# Minibinder mutations against a Vibrio LysR substrate binding domain protein

Target sequence: MITTLPGQIPELSLDLFISRELEQLNSLSFKASPLFEHKAQFYAAPSYLEKHGTPKTIEELSQHNVLIWGEKPVREIKTNRGKRVSLSGNFATTNPEALFHGAKRGMGILLSNNVMIKEDLKSGALVPILPEVTADEATVYAYYPKLDYQHTRTQLFLDYLKTRLEEEKRA

Starting binder sequence: MFAYSVIRRFLKIFADPDLLDVDIYDDDDDNIIEFIIEDPDGQEYIFRFRYDDDDDDFRLEVRFRRRR

A model of the two together, with the target as the first chain:
């Protein structure tokens, strides 16, 4: 395995970058290629729901324990209708595996992208709740220079990436 | 969660043993993860993942480099 030392990689122009949508889409020296859409939804273990009931509205979440990604047990989120909602609970962590594990054990409600918990959804360890509520919606794009190299390394890289993202959706 | 889910997906994609070797390096000054992936032909892909936990946002920068 061959590696470069940290900080010794030259600060040269980027071949491409990936981010959420940028405001200057139509006037840049860059092309934009959509890669995927992200959204988060609410989940819980059946055992949590049996004990605490299933919230039927986003407002009812204030009566439930939400497992929070972060250092503080309160987090604001933006939902699919522009509403901001304050999530709270008795457990916060910056360790995502602890978050997922706690949810599966019935400790509280999880807000997550379904890709992160695909196996738990297949097994029934987690089930979706509040099916019409989504949060943190974003489209992720690849941006790269408008140059005359349309069949270059950039296009091959993007084709590979898009293929792998499609495979991930089906698995 | 948004930024984490993006980086995790890309790491899974690029750790595919059929295509790339992966070497991951974490820079502890900021929320930056840098790694280099090499294909068998010596093409290097240099990734710098910068993420912001407060805004739950990210930017992944990619450069192509020939190994010398």
């Amino acid at each position: 395995m061959i590696t470069t030392l940290p900080g010794q990689i030259p600060e040269l122009s980027l071949d491409l970058f990936i981010s959420r949508e940028l405001e200057q889409l139509n006037s840049l020296s860059f092309k934009a290629s959509p890669l995927f859409e992200h959204k988060a939804q609410f989940y819980a273990a059946p055992s949590y729901l049996e004990k605490h009931g299933t919230p039927k509205t986003i407002e009812e979440l204030s009566q439930h324990n939400v497992l929070i990604w972060g250092e503080k047990p309160v987090r604001e989120i933006k939902t699919n209708r522009g509403k901001r909602v304050s999530l709270s609970g008795n457990f916060a962590t910056t360790n995502p595996e602890a978050l997922f594990h706690g949810a599966k054990r019935g400790m509280g409600i999880l807000l997550s992208n379904n890709v992160m918990i695909k196996e738990d959804l297949k097994s029934g360890a987690l089930v979706p709740i509040l099916p019409e509520v989504t949060a943190d919606e974003a489209t992720v794009y690849a941006y790269y220079p408008k140059l005359d190299y349309q069949h270059t390394r950039t296009q091959l890289f993007l084709d590979y990436l898009k293929t792998r993202l499609e495979e991930e959706k089906r698995a | 969660m948004f930024a984490y889910s993006v980086i995790r997906r890309f790491l899974k994609i690029f750790a595919d043993p059929d295509l790339l070797d992966v070497d991951i390096y974490d820079d502890d000054d900021d929320n930056i993860i840098e790694f280099i992936i090499e294909d068998p032909d010596g093409q290097e892909y240099i990734f710098r993942f910068r993420y912001d936990d407060d805004d739950d946002d990210f930017r992944l920068e990619v450069r192509f480099r020939r190994r010398r």

All structures and outcomes here are computed rather than measured, and real binding may differ.

## Methionine in place of Arg9, tyrosine in place of Asp56, leucine in place of Arg67

The binder's helical Arg9 lies against target Phe36 and Val115 and forms a salt bridge with Glu168. Its loop residue Asp56 bonds to target Arg20 and Arg75, while Arg67 has no stable partner.

Predicted affinity is essentially unchanged, and the starting design remains the current lead. Both salt bridges disappear, but in a shifted pose binder Lys12 pairs with target Glu168, which may compensate.

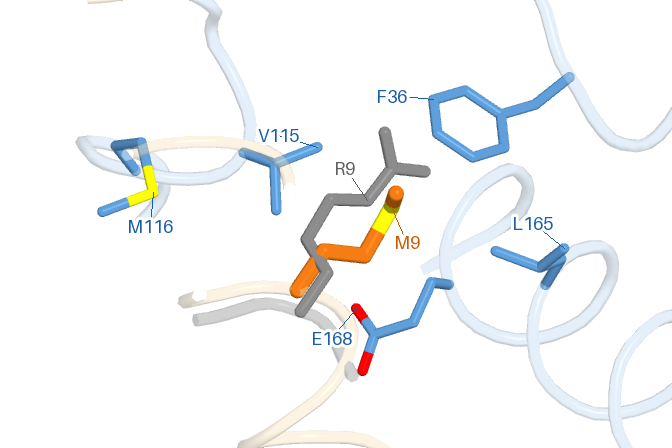
Methionine in place of Arg9 near target Phe36, Leu165 and Glu168, with the old side chain gray, the new one orange and target residues blue. The close-ups each come from a single predicted structure, whose polar contacts are dashed; the text counts only contacts that most of the models share.

## Asparagine in place of Tyr4, arginine in place of Tyr45, tyrosine in place of Phe58

Binder Tyr4, on the helix, touches target Trp69, Pro96 and Met116. On the binder's strands, Tyr45 meets target Phe157, and Phe58 meets target Ile18, Ser19 and Val140.

The design is far inferior by the score and has no reliable pose. Added polarity against largely nonpolar surfaces may be responsible, though the mutations cannot be separated.

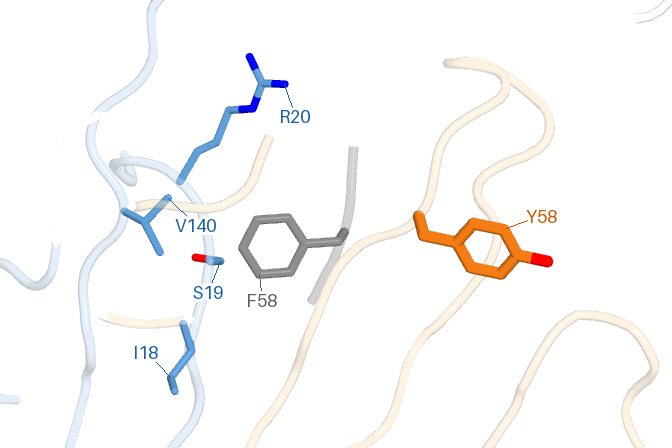
Tyrosine in place of Phe58, overlaid on the earlier pose near target Ile18 and Val140.

## Asparagine in place of Val62, tyrosine in place of Arg63

On the binder's fourth strand, Val62 forms backbone hydrogen bonds with target Asp15 and Leu16 and rests against Leu16 and Phe157. Binder Arg63 touches target Leu12.

Predicted affinity falls sharply, and the binder cannot be placed with confidence. Asparagine is polar and a poor strand former, so it may disrupt the pairing between the chains.

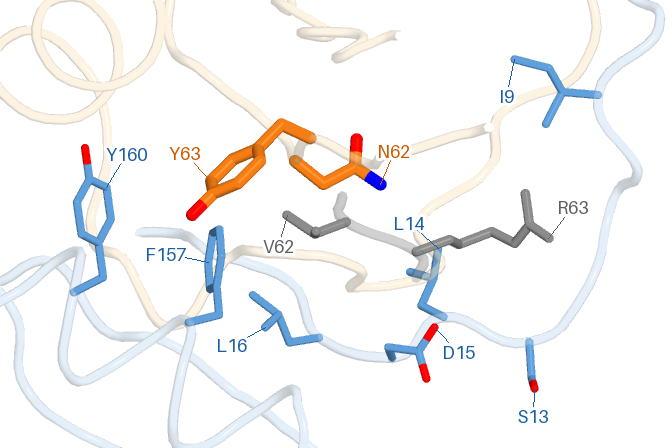
Asparagine in place of Val62 and tyrosine in place of Arg63, overlaid on the earlier pose near target Asp15, Leu16 and Phe157.

## Glutamine in place of Arg9, methionine in place of Ile13 and Phe14

On the binder's helix, Arg9 pairs with target Glu168. Binder Ile13 and Phe14 together cover target Phe157, Tyr160, Leu161, Arg164 and Leu165.

These mutations are predicted to weaken binding greatly, leaving no dependable pose. Since losing Arg9 was tolerated earlier, the flexible methionines are plausible causes.

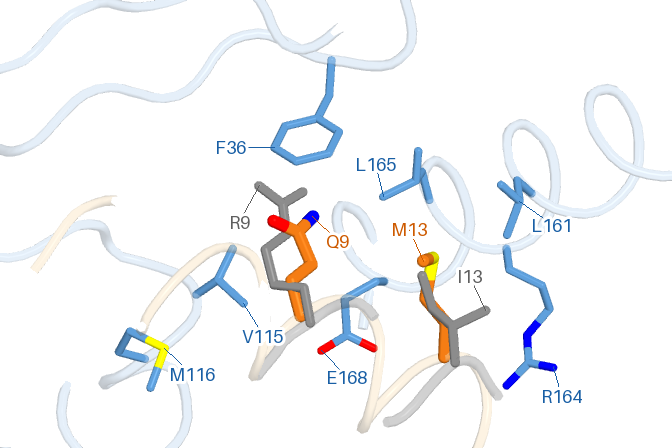
Methionine in place of Ile13 and glutamine in place of Arg9, near target Leu161, Leu165 and Glu168.

## Leucine in place of Phe58, threonine in place of Arg59

In the binder's fourth strand, Phe58 contacts target Ile18, Ser19 and Val140, and Arg59 lies against target Phe17.

Predicted affinity falls. Binder Thr59 still reaches target Phe17, but Leu58 only grazes the target strand, and binder Phe2 loses target Ala138. The thinner packing may contribute, although neither mutation is tested alone.

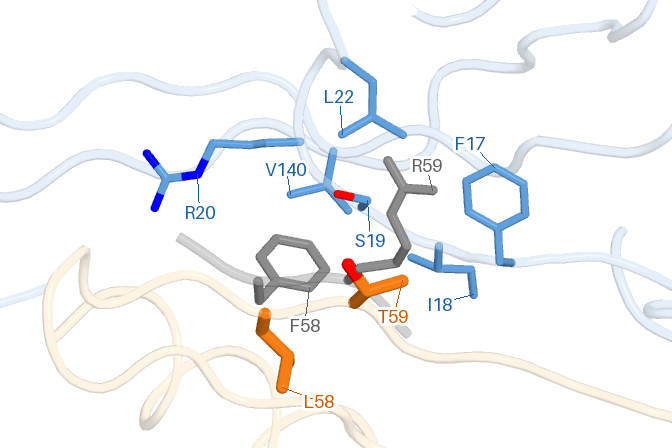
Leucine in place of Phe58 and threonine in place of Arg59, beside target Phe17, Ile18 and Ser19.

## Methionine in place of Tyr4, glutamate in place of Asp16

Binder Tyr4 spans target Trp69, Pro96 and Met116, whereas Asp16, further along the helix, has no lasting contact.

The design is level with the current lead by the score and is not kept. The pose shifts, and binder Met4 retains only target Trp69. A new salt bridge from binder Glu16 to target Arg164 may offset that loss.

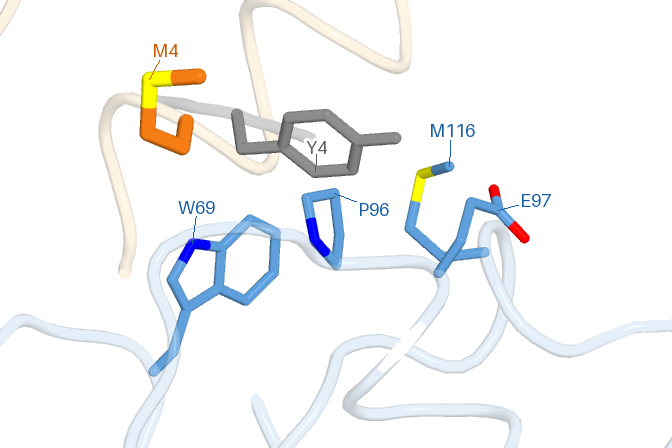
Methionine in place of Tyr4, with target Trp69, Pro96 and Met116.

## Glutamate in place of Asp55, proline in place of Glu61, lysine in place of Arg67

The binder's strand residue Glu61 touches target Leu14. Its loop residues Asp55 and Arg67 have no steady partners.

This combination is predicted to weaken binding. In a shifted pose, binder Pro61 meets target Phe17, while binder Phe58 and Arg59 lose packing contacts. Proline lacks a backbone NH and probably distorts the strand.

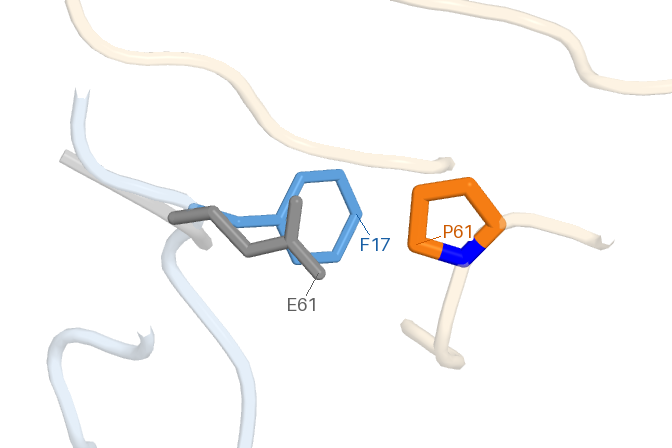
Proline in place of Glu61 beside target Phe17, with the old binder overlaid on the new pose.

## Isoleucine in place of Gln43 and Arg59

Gln43, on the binder's third strand, brushes target Arg153. Binder Arg59 rests on target Phe17.

Predicted affinity rises, and this design becomes the current lead. The pose shifts, with binder Ile43 against target Arg153 and binder Ile59 against target Pro10 and Phe17. Isoleucine favors strands and offers nonpolar surface, which could help at either position.

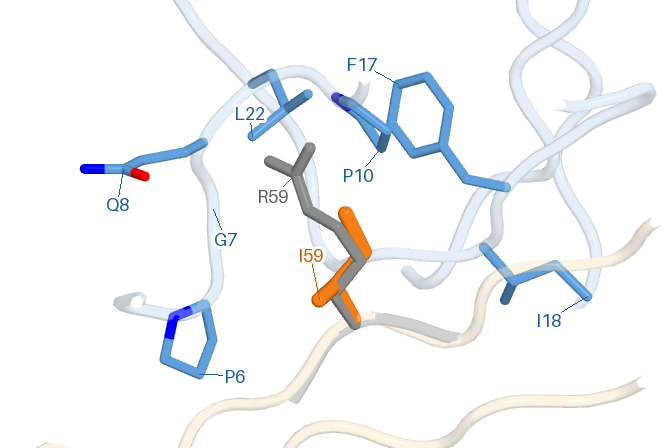
Isoleucine in place of Arg59, near target Pro10 and Phe17.

## Methionine in place of Tyr4, lysine in place of Glu61, histidine in place of Phe64

Binder Tyr4 touches target Trp69, Pro96 and Met116, and binder Glu61 touches target Leu14. Phe64, in the binder's fourth strand, sits among target Asp15, Leu16, Arg153, Thr154 and Phe157.

The design is inferior by the score. Binder His64 hydrogen-bonds to target Asp15 but loses its other partners, and Met4 scarcely reaches target Trp69. The added polar bond probably cannot replace the lost packing.

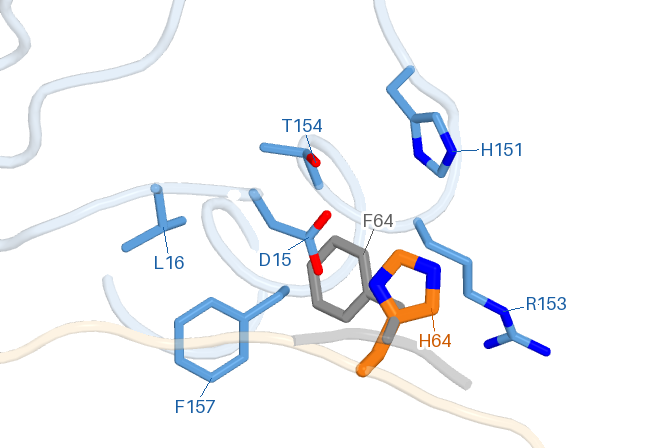
Histidine in place of Phe64, with target Asp15, Leu16, Arg153 and Phe157.

## Leucine in place of Met1, tyrosine in place of Asp29 and Phe64

The binder's terminal Met1 lies on target Trp69 and Phe100, and its loop residue Asp29 has no stable contact. Binder Phe64 occupies the site between target Leu16 and Thr154.

Predicted affinity holds steady, so the current lead stays. Binder Leu1 adds target Leu99 and Ser112, while Tyr4 loses target Trp69. Binder Tyr64 gives up target Phe157 but keeps its other partners and hydrogen-bonds to Thr154, suggesting that a large ring suits this site.

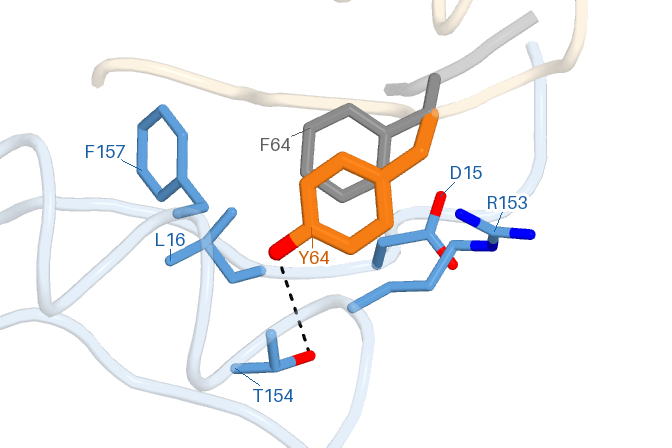
Tyrosine in place of Phe64, with target Asp15, Leu16 and Thr154.

## Tryptophan in place of Tyr4, methionine in place of Asp52, asparagine in place of Phe64

Binder Tyr4 contacts target Trp69, Pro96 and Met116, and the binder's loop residue Asp52 touches target Pro6. Binder Phe64 again starts between target Leu16 and Thr154.

The mutations are predicted to weaken binding. Binder Trp4 loses target Met116, and Met52 finds no partner. Like histidine, binder Asn64 bonds to target Asp15 but leaves Leu16, Thr154 and Phe157, consistent with a need for nonpolar bulk.

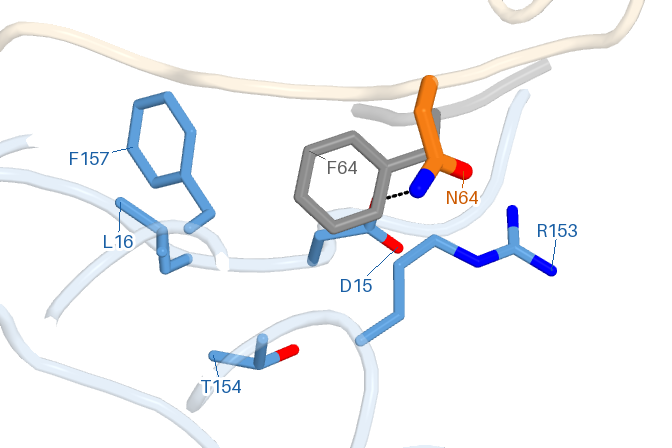
Asparagine in place of Phe64, with target Asp15, Arg153 and Phe157.

## Tryptophan in place of Phe10, alanine in place of Arg50 and Val62

The binder's helical Phe10 contacts target Ile18, Phe36 and Leu161. On its strands, Arg50 skims target Thr4, and Val62 pairs with the backbone of target Asp15 and Leu16.

Predicted affinity falls steeply. The pose shifts, binder Trp10 lands on target Trp69, and neither alanine holds a contact. Tryptophan may be too large for the original site, while alanine may be too small to anchor the strand.

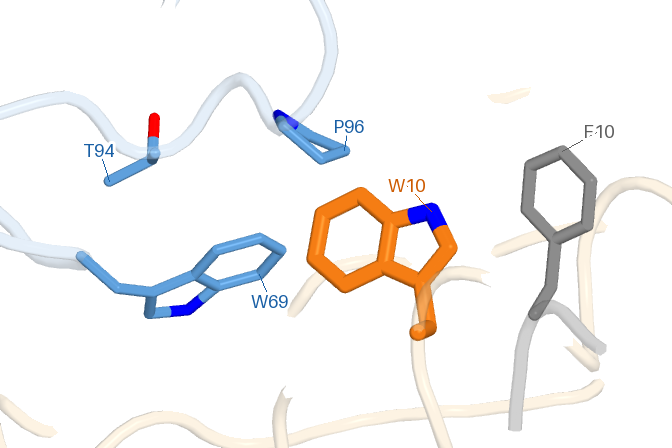
Tryptophan in place of Phe10 near target Trp69, with the old binder overlaid on the new pose.

## Methionine in place of Phe10 and Ile59, asparagine in place of Leu60

Binder Phe10 touches target Ile18, Phe36 and Leu161, and binder Ile59 touches target Pro10 and Phe17. The binder's Leu60 meets target Ile18 through both packing and backbone hydrogen bonding.

By the score this design is far inferior, and its pose is uncertain. Asparagine may destabilize the strand pairing, but the methionines could also contribute.

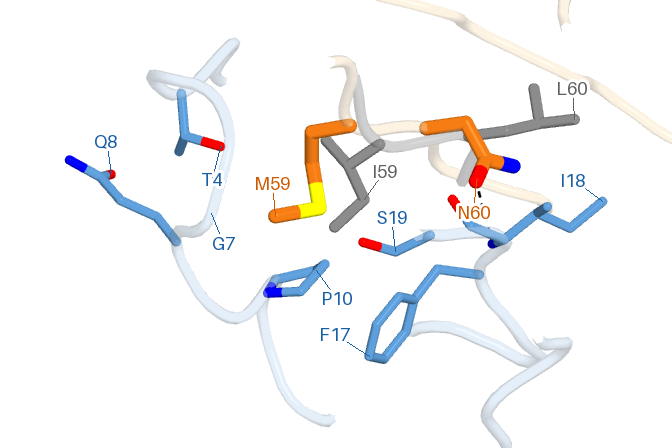
Methionine in place of Ile59 and asparagine in place of Leu60, near target Phe17 and Ile18.

## Tyrosine in place of Arg8, glutamate in place of Asp29, asparagine in place of Leu60

The binder's helical Arg8 lightly touches target Glu97 and Met116, and its Asp29 has no partner. Binder Leu60 pairs with target Ile18.

A large fall in affinity is predicted. Binder Tyr8 settles against target Met116, but Asn60 loses the backbone bond and hardly reaches target Ile18. Both designs with Asn60 fare badly, which points toward that mutation without isolating it.

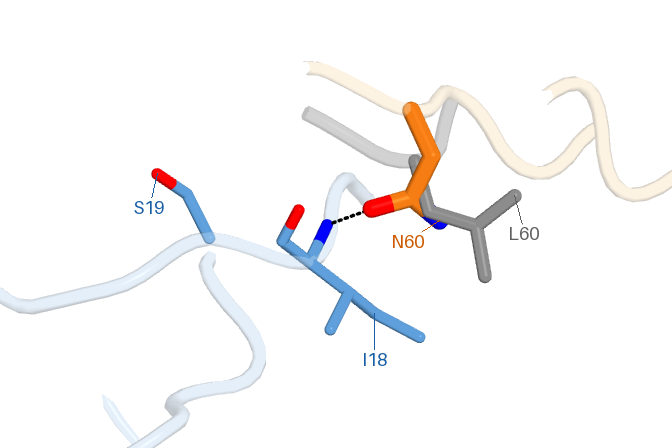
Asparagine in place of Leu60, beside target Ile18 and Ser19.

## Leucine in place of Phe10, serine in place of Asp56, valine in place of Phe58

Binder Phe10 and Phe58 both contact target Ile18, with the former also reaching Phe36 and Leu161, and the latter Ser19 and Val140. Binder Asp56 lies near the like-charged target Asp136.

The design is superior by the score and becomes the current lead. Binder Ser56 removes the charge pairing and makes a backbone hydrogen bond to target Arg20, while binder Ile13 gains one to target Tyr160. Binder Leu10 keeps only target Ile18, and Val58 makes little contact. Reduced repulsion may explain the gain, and lost packing at position 58 is evidently not always costly.

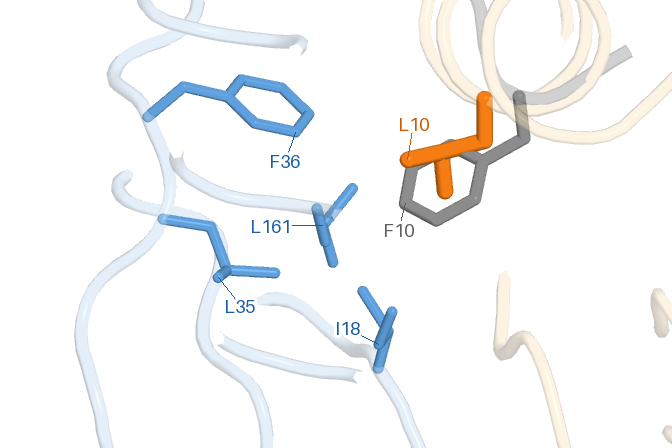
Leucine in place of Phe10, with target Ile18, Phe36 and Leu161.

## Leucine in place of Phe14, proline in place of Ile33, phenylalanine in place of Ile59

Binder Phe14 covers target Phe157, Tyr160 and Leu161, and binder Ile59 touches target Phe17. Ile33, in the binder's second strand, has no steady target contact.

These mutations are predicted to weaken binding severely. Binder Leu14 keeps only target Phe157, while Phe59 takes up new contacts with target Ile18, Ser19, Arg20 and Val140. The contacts do not clearly explain the result, although Pro33 may damage the binder's own sheet.

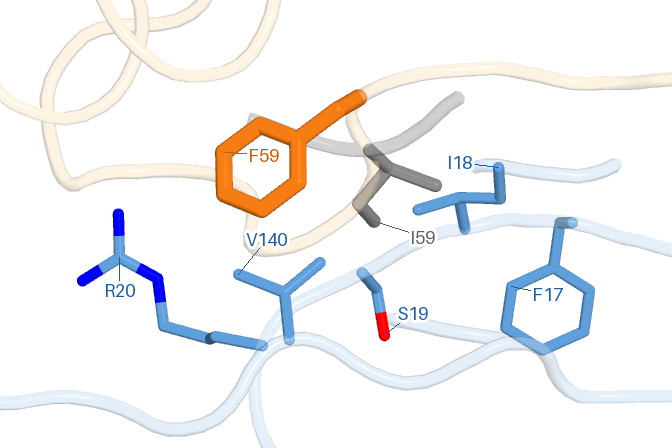
Phenylalanine in place of Ile59, with target Phe17, Ile18, Arg20 and Val140.

## Leucine in place of Phe14, methionine in place of Pro17, glycine in place of Ile37

Binder Phe14 lies against target Phe157, Tyr160 and Leu161. Neither Pro17, just beyond the binder's helix, nor its strand residue Ile37 holds a target contact.

Predicted affinity rises, making this the current lead. Binder Leu14 again keeps only target Phe157, but Met17 now covers Phe157 and Tyr160 and makes a backbone hydrogen bond to the latter. Binder Asp16 gains a salt bridge with target Arg164. Methionine plausibly replaces the lost ring's packing, and Leu14 alone is unlikely to explain the preceding result.

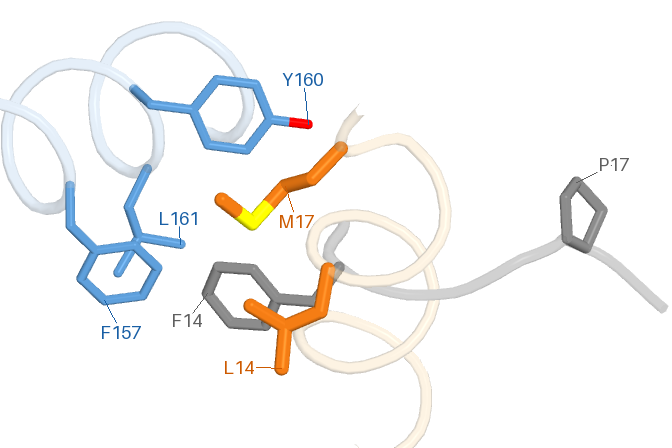
Leucine in place of Phe14 and methionine in place of Pro17, with target Phe157, Tyr160 and Leu161.

## Tryptophan in place of Tyr51, aspartate in place of Ser56

Tyr51, on the binder's third strand, grazes target Leu5. Binder Ser56 makes a backbone hydrogen bond to target Arg20.

Predicted affinity hardly moves, and the current lead is retained. Binder Trp51 has no stable contact, and Asp56 preserves the bond. This tolerance of aspartate casts doubt on charge relief as the source of the earlier gain.

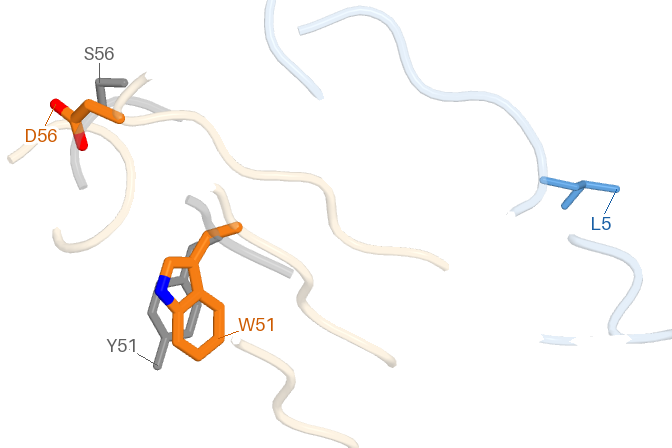
Aspartate in place of Ser56 and tryptophan in place of Tyr51, with target Leu5.

## The final design and what the predictions favor

The best design carries Leu10, Leu14, Met17, Gly37, Ile43, Ser56, Val58 and Ile59. It is far superior to the start by the score, with a confidently predicted interface.

Final binder sequence: MFAYSVIRRLLKILADMDLLDVDIYDDDDDNIIEFIGEDPDGIEYIFRFRYDDDDSDVILEVRFRRRR

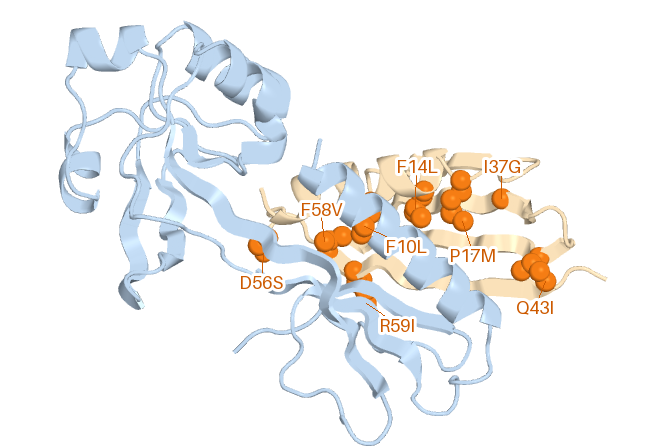
The final complex, with the target pale blue, the binder pale orange and the mutated side chains as orange spheres.

The predictions favor a binder strand paired with target Asp15, Leu16 and Ile18. That strand carries nonpolar side chains at binder positions 59, 60 and 62, and a large ring, phenylalanine or tyrosine, at 64.

Around the binder's helix, Met1, Phe2 and Tyr4 cover target Trp69, Pro96, Met116 and Val140, while nonpolar residues at 13, 14 and 17 cover target Phe157, Tyr160 and Leu161. Leucine can serve at binder positions 10 and 14. Complementary charges complete the interface: binder Arg9 pairs with target Glu168, binder Asp16 with target Arg164, and binder Asp39 and Asp41 with target Arg153.

The predictions disfavor proline within the binder's strands, asparagine at 60, 62 or 64, alanine at 62, histidine at 64 and tryptophan at 10. Because every design combines mutations, these preferences remain inferences.